Biochemist: Which surface of the target, dTDP-4-dehydrorhamnose 3,5-epimerase, does this 63-residue minibinder cover?

Target: MALPELESGRLPCGSMRIEETAVPDAYRIMPKLLTDPRGSFHESYRYDLLAAETGHAFVPRQVNYSASSRNTVRGLHGVTIPPGQAKLVSCVRGALLDVVVDVRVGSPTFGEHVTTILDAREGRAMFVAEGLAHGFVALTDDTCISYLCSTEYVPGTQLDLRALDPELGIAWARWLTGEPVLSEKDAGAPTVGEAAGLGLLPTYAQCVSLYGRGSEGSRRAA

Starting binder: GSIYRFVDDLDELTEEEKQQVREKVAKFFGRDLDDIDLEKEDYEMAVPLPDGTFLILRIPKKN

Computed backbone of the complex, before any changes:
């Protein structure tokens, strides 16, 4: 019996596309929009396609929404391992610039980032594996973000890192149309370099081991 | 409403909109307004317009 013809990273006609980014284990998801005079429909997440294209066994266990005013910057946020948390990030109202930073110590792309515009009309999403850090700037008022998360909240496992850290080279100024608005917690968070020096960041080896365990051993989410 | 518009090519912009792009580049990136050649820059940015709406430019750098 032949295996499916999906290992190339491209899907058959009429399906969402999943593309690798320059940061390993972060993926852009471009849905297929079906439109008619009432509006549109798209699939934002399909387990089988994500697993086939990426090797990640992503099963959502918690869903969060946030709403942000224009020029709000949130992040960078991750989760310590254990447990780690993968996320699927979608924009359900408005528009945002999504940022993923590789904060896995020992990664070939440590400290590098990718950006993606997410908006409600095109419906793009980001898959962000465990160990990566996520942040964004809201481009519109009432920007609403959906997070599908692989783990439920665990107290004491939050990693907060300084989004405006100039060493990261994130071009926030291109996307801001006024002063950035950050929470006190995010504004006061350590830089990636400071967090690395304090031993707060996951290692790349931990993450790769976790990714393999998830794809092999997790048969049931319930 | 249409509070924002995607722009994938400079030819989609009016001359007034191109001027707003030049002004953002000059203001936020420390460039002299007279030195900005729109054909030579990448335009992956948000550009506010006077009516309170904005452009989301998705124009990668050209040769």
């Amino acid at each position: 019996m032949a295996l499916p013809e999906l290992e190339s990273g491209r899907l058959p006609c009429g399906s969402m596309r999943i593309e690798e980014t320059a940061v390993p284990d972060a993926y852009r998801i471009m849905p297929k929009l079906l439109t008619d005079p009432r509006g549109s429909f798209h699939e934002s997440y399909r387990y089988d396609l994500l697993a086939a294209e990426t090797g990640h066994a992503f099963v959502p266990r918690q869903v969060n929404y946030s709403a942000s005013s224009r020029n709000t910057v949130r992040g960078l946020h991750g989760v310590t391992i254990p447990p780690g948390q993968a996320k699927l990030v979608s924009c359900v109202r408005g528009a945002l610039l999504d940022v993923v930073v590789d904060v896995r110590v020992g990664s070939p792309t440590f400290g590098e980032h990718v950006t993606t515009i997410l908006d409600a009309r095109e419906g793009r999403a980001m898959f962000v594996a465990e160990g990566l850090a996520h942040g964004f700037v809201a481009l519109t008022d009432d920007t609403c973000i959906s997070y599908l998360c692989s783990t439920e909240y665990v107290p004491g496992t939050q990693l907060d890192l300084r989004a405006l850290d100039p060493e990261l080279g994130i071009a926030w100024a291109r996307w801001l149309t006024g002063e950035p608005v950050l929470s006190e917690k995010d504004a006061g968070a350590p830089t990636v370099g400071e967090a690395a020096g304090l031993g707060l960041l996951p290692t790349y080896a931990q993450c790769v081991s976790l990714y393999g365990r998830g794809s092999e051993g997790s048969r049931r989410a319930a | 409403g249409s509070i924002y518009r995607f722009v994938d090519d400079l030819d989609e912009l009016t001359e007034e909109e191109k001027q707003q792009v030049r002004e953002k580049v000059a203001k936020f990136f420390g460039r002299d307004l007279d030195d900005i050649d729109l054909e030579k820059e990448d335009y992956e940015m948000a550009v506010p317009l006077p009516d309170g709406t904005f452009l989301i430019l998705r124009i990668p750098k050209k040769n």

Structural biologist: It covers strand residues A95, I117 and D119, neighboring loops, and a helical stretch bearing R174 and W175. Residues numbered 70 or higher here are the target's; the rest are the binder's. All structures and binding effects are computed predictions, not measurements. Each step mutates the parent, the best design so far.

Biochemist: Take F6R and L57D together, written F6->R and L57->D. F6, on strand 1, rests against I117, D119 and E122; L57, on strand 3, grazes W175.

Structural biologist: Computed binding goes down sharply, and no reliable pose emerges. Charging two hydrophobic positions may disrupt the interface, the binder's fold, or both.

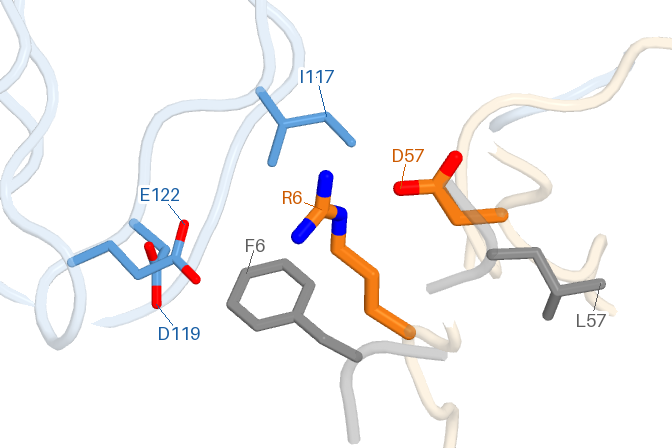
F6->R and L57->D overlaid on the parent's pose near I117, D119 and E122, with old side chains gray, new ones orange and target residues blue. In every panel, a dashed line is a polar contact in that particular model; a bond that most other predictions lack is treated as absent in the text.

Biochemist: What about F29->Y and F54->I? F29, in helix 1, leans on R174; F54, on strand 3, touches R70, L139 and T140.

Structural biologist: The modelled interface improves greatly, making this the parent. Y29 hydrogen-bonds to R174 and I54 keeps only R70, while I3 reaches T140 and Y4 bonds to G94's backbone. A smaller residue at 54 may let the binder settle closer, but either mutation could be responsible.

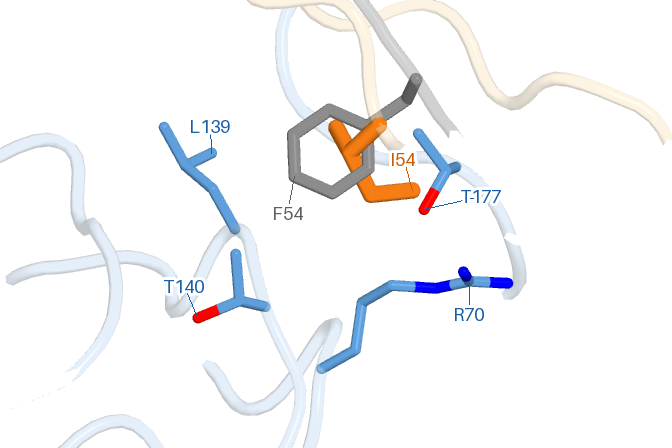
F54->I beside target R70, L139, T140 and T177.

Biochemist: And F6->Y with F28->Y? F6 lies against I117, D119 and E122, and F28, in the helix, against A173 and R174.

Structural biologist: Computed binding holds about level, so the parent stays. Both rings keep their partners and Y6 adds a hydrogen bond to D119, though I3 loses T140 and I56 loses I117. Both sites seem to tolerate a hydroxyl.

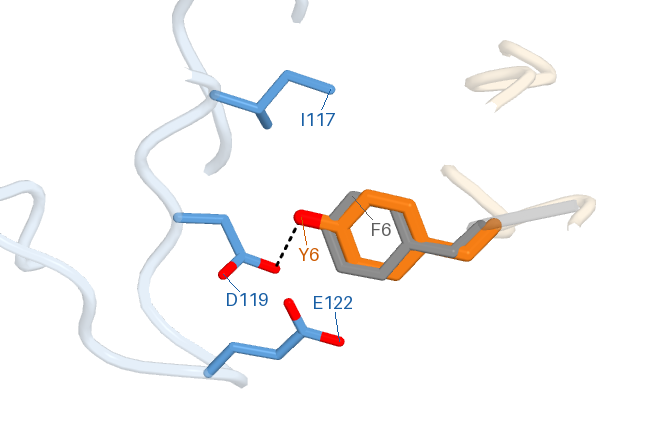
F6->Y beside target I117, D119 and E122.

Biochemist: How do G1->D and F6->E fare? The terminal G1 hydrogen-bonds through its backbone to R121, and F6 covers that same patch.

Structural biologist: They are predicted to diminish binding. D1 finds no lasting partner. E6 forms a salt bridge with R124 but sits near D119 and E122, so repulsion and lost ring packing probably outweigh it.

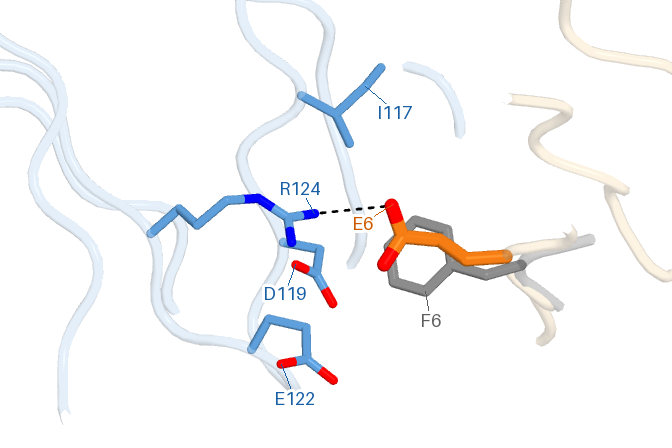
F6->E among target I117, D119, E122 and R124.

Biochemist: Suppose G1->E, at that R121 contact, comes with V47->T on strand 2, where valine just brushes T177.

Structural biologist: The modelled interface deteriorates badly. The binder shifts, neither new residue holds a contact, and Y4 and K24 lose their bonds to the backbones of G94 and A173. V47 may support the binder's fold, though the contacts don't establish that.

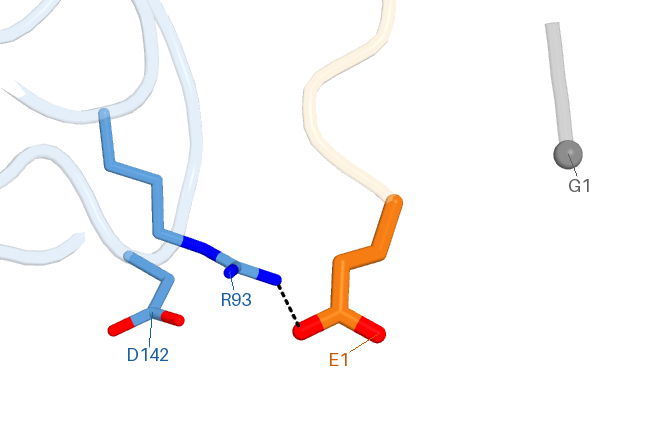
G1->E near target R93 and D142, with the parent overlaid on the new pose.

Biochemist: What of A46->S and I56->R? A46, on strand 2, pairs backbones with R174 and touches W175; I56, on strand 3, meets I117 and L139.

Structural biologist: This step is predicted to destabilize the complex severely. No dependable pose remains, so I can only infer that a long, charged arginine suits that hydrophobic patch poorly. Serine may contribute too.

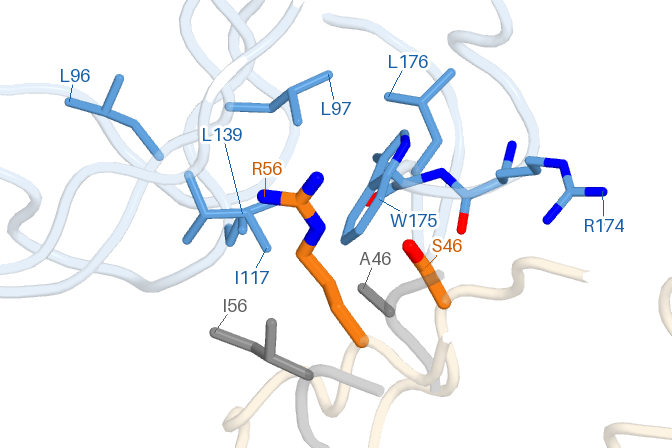
I56->R and A46->S overlaid on the parent's pose near target I117, L139, R174 and W175.

Biochemist: Next come M45->F and R58->L. M45, on strand 2, touches R174; R58, on strand 3, lies on I117 and forms a salt bridge with E122.

Structural biologist: The modelled interface is about as good as before, and the parent stays. F45 still meets R174, while L58 only skims I117 and W175. The E122 bridge looks dispensable, unless phenylalanine compensates for it.

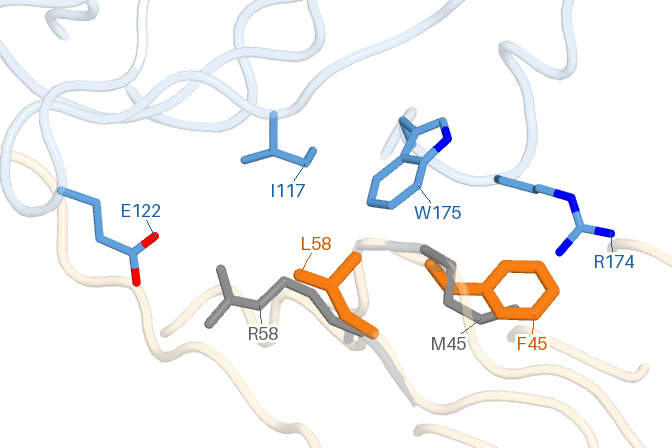
M45->F and R58->L with target I117, E122, R174 and W175.

Biochemist: And Y29->E with Y43->L? Y29 hydrogen-bonds to R174, while Y43, on strand 2, has no persistent target contact.

Structural biologist: Computed binding goes up markedly, and both mutations carry forward. E29 only grazes R174 and L43 has no steady partner, but D42 gains packing and a backbone hydrogen bond with R174. Extra negative charge near that arginine may help, though the contacts don't fully explain so large a gain.

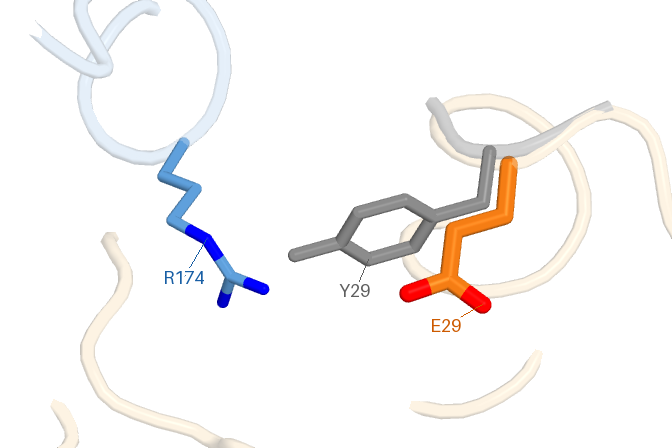
Y29->E beside target R174.

Biochemist: What happens with A46->Q and P48->G? A46 contacts R174 and W175, and P48, further along strand 2, rests on T177.

Structural biologist: The modelled interface deteriorates. Q46 keeps the backbone pairing and adds hydrogen bonds to R70 and W175's backbone, but G48 leaves T177 and E44 loses W175. Glycine may loosen the strand, or glutamine may crowd it.

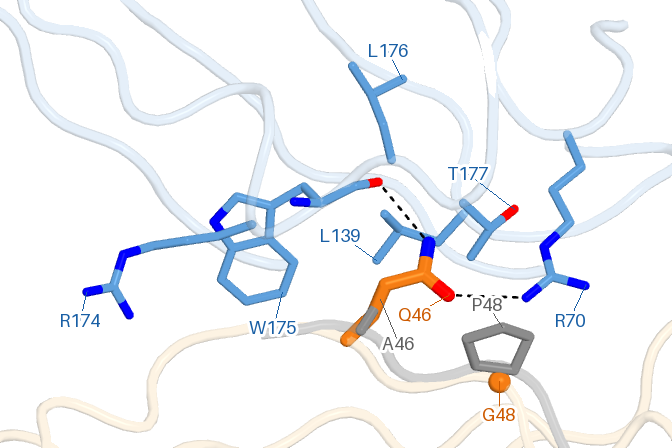
A46->Q and P48->G near target R70, R174, W175 and T177.

Biochemist: Consider D42->S and R58->K. D42, in a loop, holds R174; R58 contacts I117 and E122.

Structural biologist: The pair is predicted to diminish binding greatly. S42 keeps the backbone bond but stops packing against R174. K58 bridges to both D119 and E122, yet approaches the positive R121, and Y4 loses its bonds to D119 and R121. Disturbing Y4 or removing an acid beside R174 could explain it.

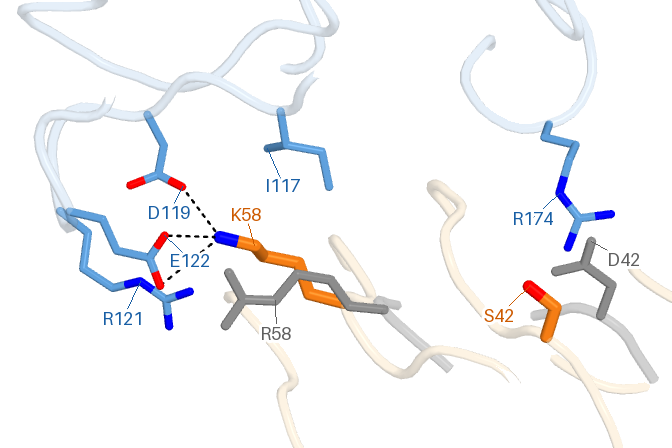
R58->K and D42->S with target I117, D119, R121, E122 and R174.

Biochemist: How about I3->R and I56->Y? I3, in the opening loop, touches T140, and I56 touches L139.

Structural biologist: Computed binding goes down steeply. R3 has no stable contact, although Y56 stays on L139 and hydrogen-bonds to its backbone. The ring may be too bulky there, and arginine may be unwelcome near R121.

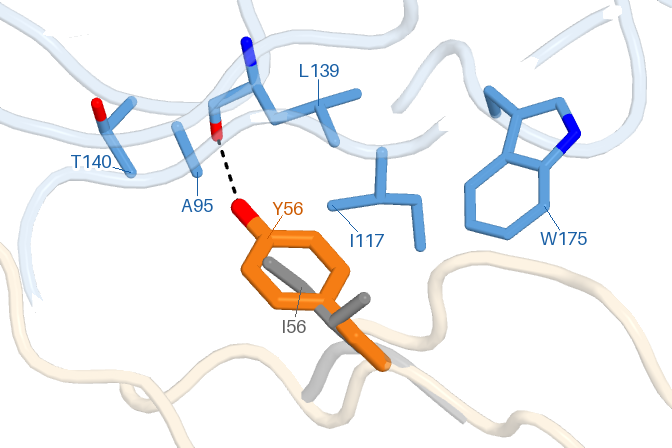
I56->Y among target A95, I117, L139, T140 and W175.

Biochemist: And P48->S with I56->L, at the contacts with T177 and L139 respectively?

Structural biologist: Predicted binding is essentially unchanged, as is the parent. Both contacts survive. Leucine presumably works because it matches isoleucine's size and hydrophobicity, and proline appears optional at 48.

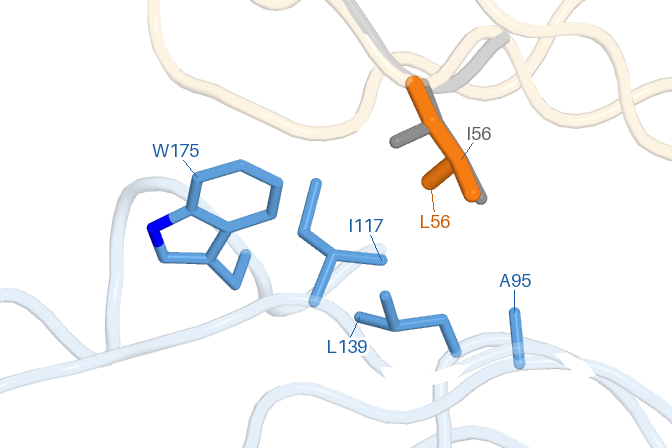
I56->L among target A95, I117, L139 and W175.

Biochemist: What about V47->Q and I56->T? V47 lightly touches T177, and I56 sits against L139.

Structural biologist: They are predicted to destabilize the complex substantially. Q47 makes no lasting contact, and T56 merely brushes I117, L139 and W175. Threonine is probably too small and polar for that patch, though losing V47 may also matter.

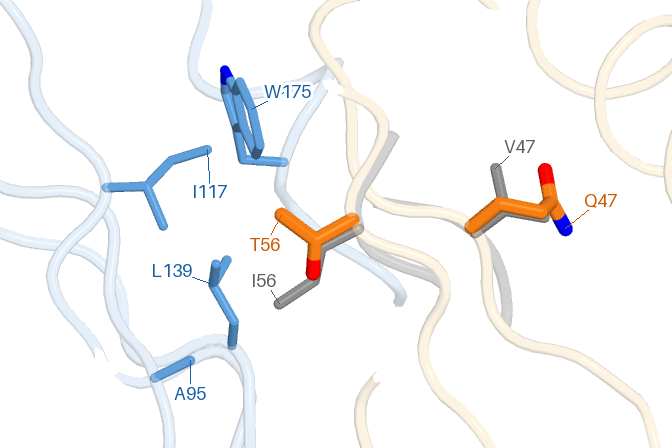
I56->T and V47->Q with target A95, I117, L139 and W175.

Biochemist: Take I3->D and F28->V. I3 meets T140, and F28 lies against A173 and R174.

Structural biologist: This step is predicted to boost binding, and it becomes the parent. D3 forms a salt bridge with R121, V28 keeps both partners, and E29 bridges to R174. Charge pairing plausibly helps, although that E29 bridge also appears in variants that fare much worse.

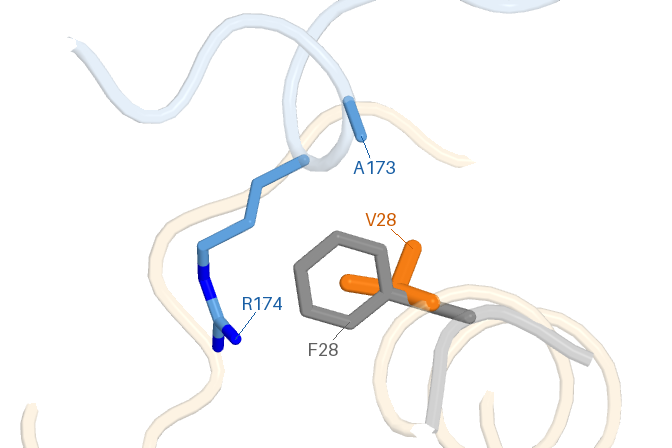
F28->V beside target A173 and R174.

Biochemist: Then E44->N and I54->V? E44, on strand 2, touches W175 and bonds through its backbone to R174; I54 rests on R70.

Structural biologist: Computed binding scarcely moves, so the parent stays. All those contacts persist, suggesting that 44 needs no charge and 54 accepts a smaller branched side chain.

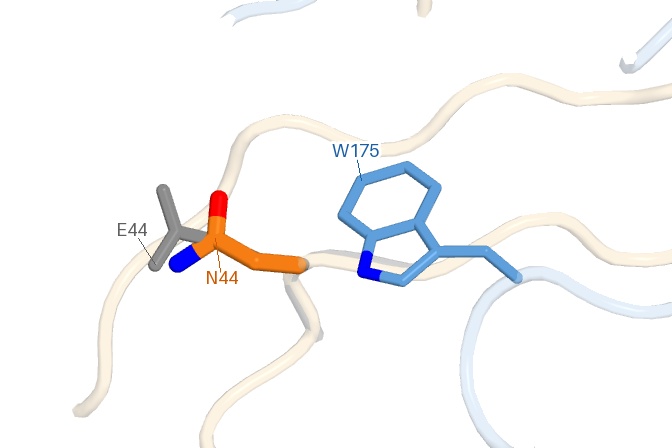
E44->N beside target W175.

Biochemist: And F6->N with L43->F? F6 covers I117, D119 and E122, while L43 just reaches R174.

Structural biologist: Here the modelled interface deteriorates. N6 hydrogen-bonds to D119 but loses the ring's packing, F43 has no steady partner, and D42 and E44 lose their backbone bonds to R174. A polar contact seems a poor substitute for the ring, though F43 may share the blame.

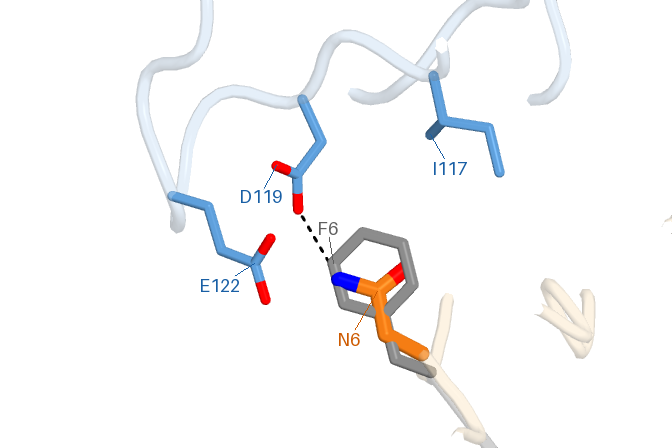
F6->N beside target I117, D119 and E122.

Biochemist: Which design comes out best overall?

Structural biologist: The one carrying I3->D, F28->V, F29->E (by way of tyrosine), Y43->L and F54->I. Its computed binding is far above the start's, and its interface is confidently predicted.

Final binder: GSDYRFVDDLDELTEEEKQQVREKVAKVEGRDLDDIDLEKEDLEMAVPLPDGTILILRIPKKN

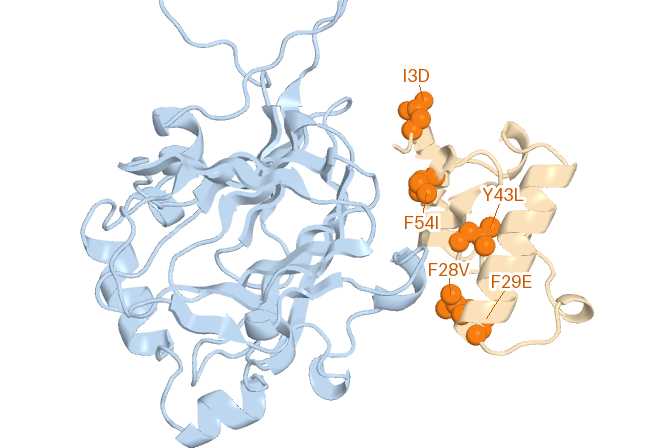
The final complex, with the target pale blue, the binder pale orange and side chains that differ from the start as orange spheres.

Biochemist: So what does this target want from a binder?

Structural biologist: Mutations come in pairs, so individual preferences are inferences. The predictions favor surrounding target R174 with acids at 29 and 42, packing from 28 and 45, and hydrogen bonds from K24 and the backbone at 42, 44 and 46. Across the site, they favor an acid at 3 for R121, Y4 bonded to G94 and D119, an aromatic ring at 6, isoleucine or leucine at 56 against I117 and L139, and a compact hydrophobic residue at 54 beside R70.

They disfavor charged or small polar residues at 6, bulky or polar ones at 56, and polar replacements for V47 or L57. Variants with an acid at 1 or a larger residue at 46 also fare worse. An added hydrogen bond or salt bridge seems unlikely to pay when it costs the surrounding packing.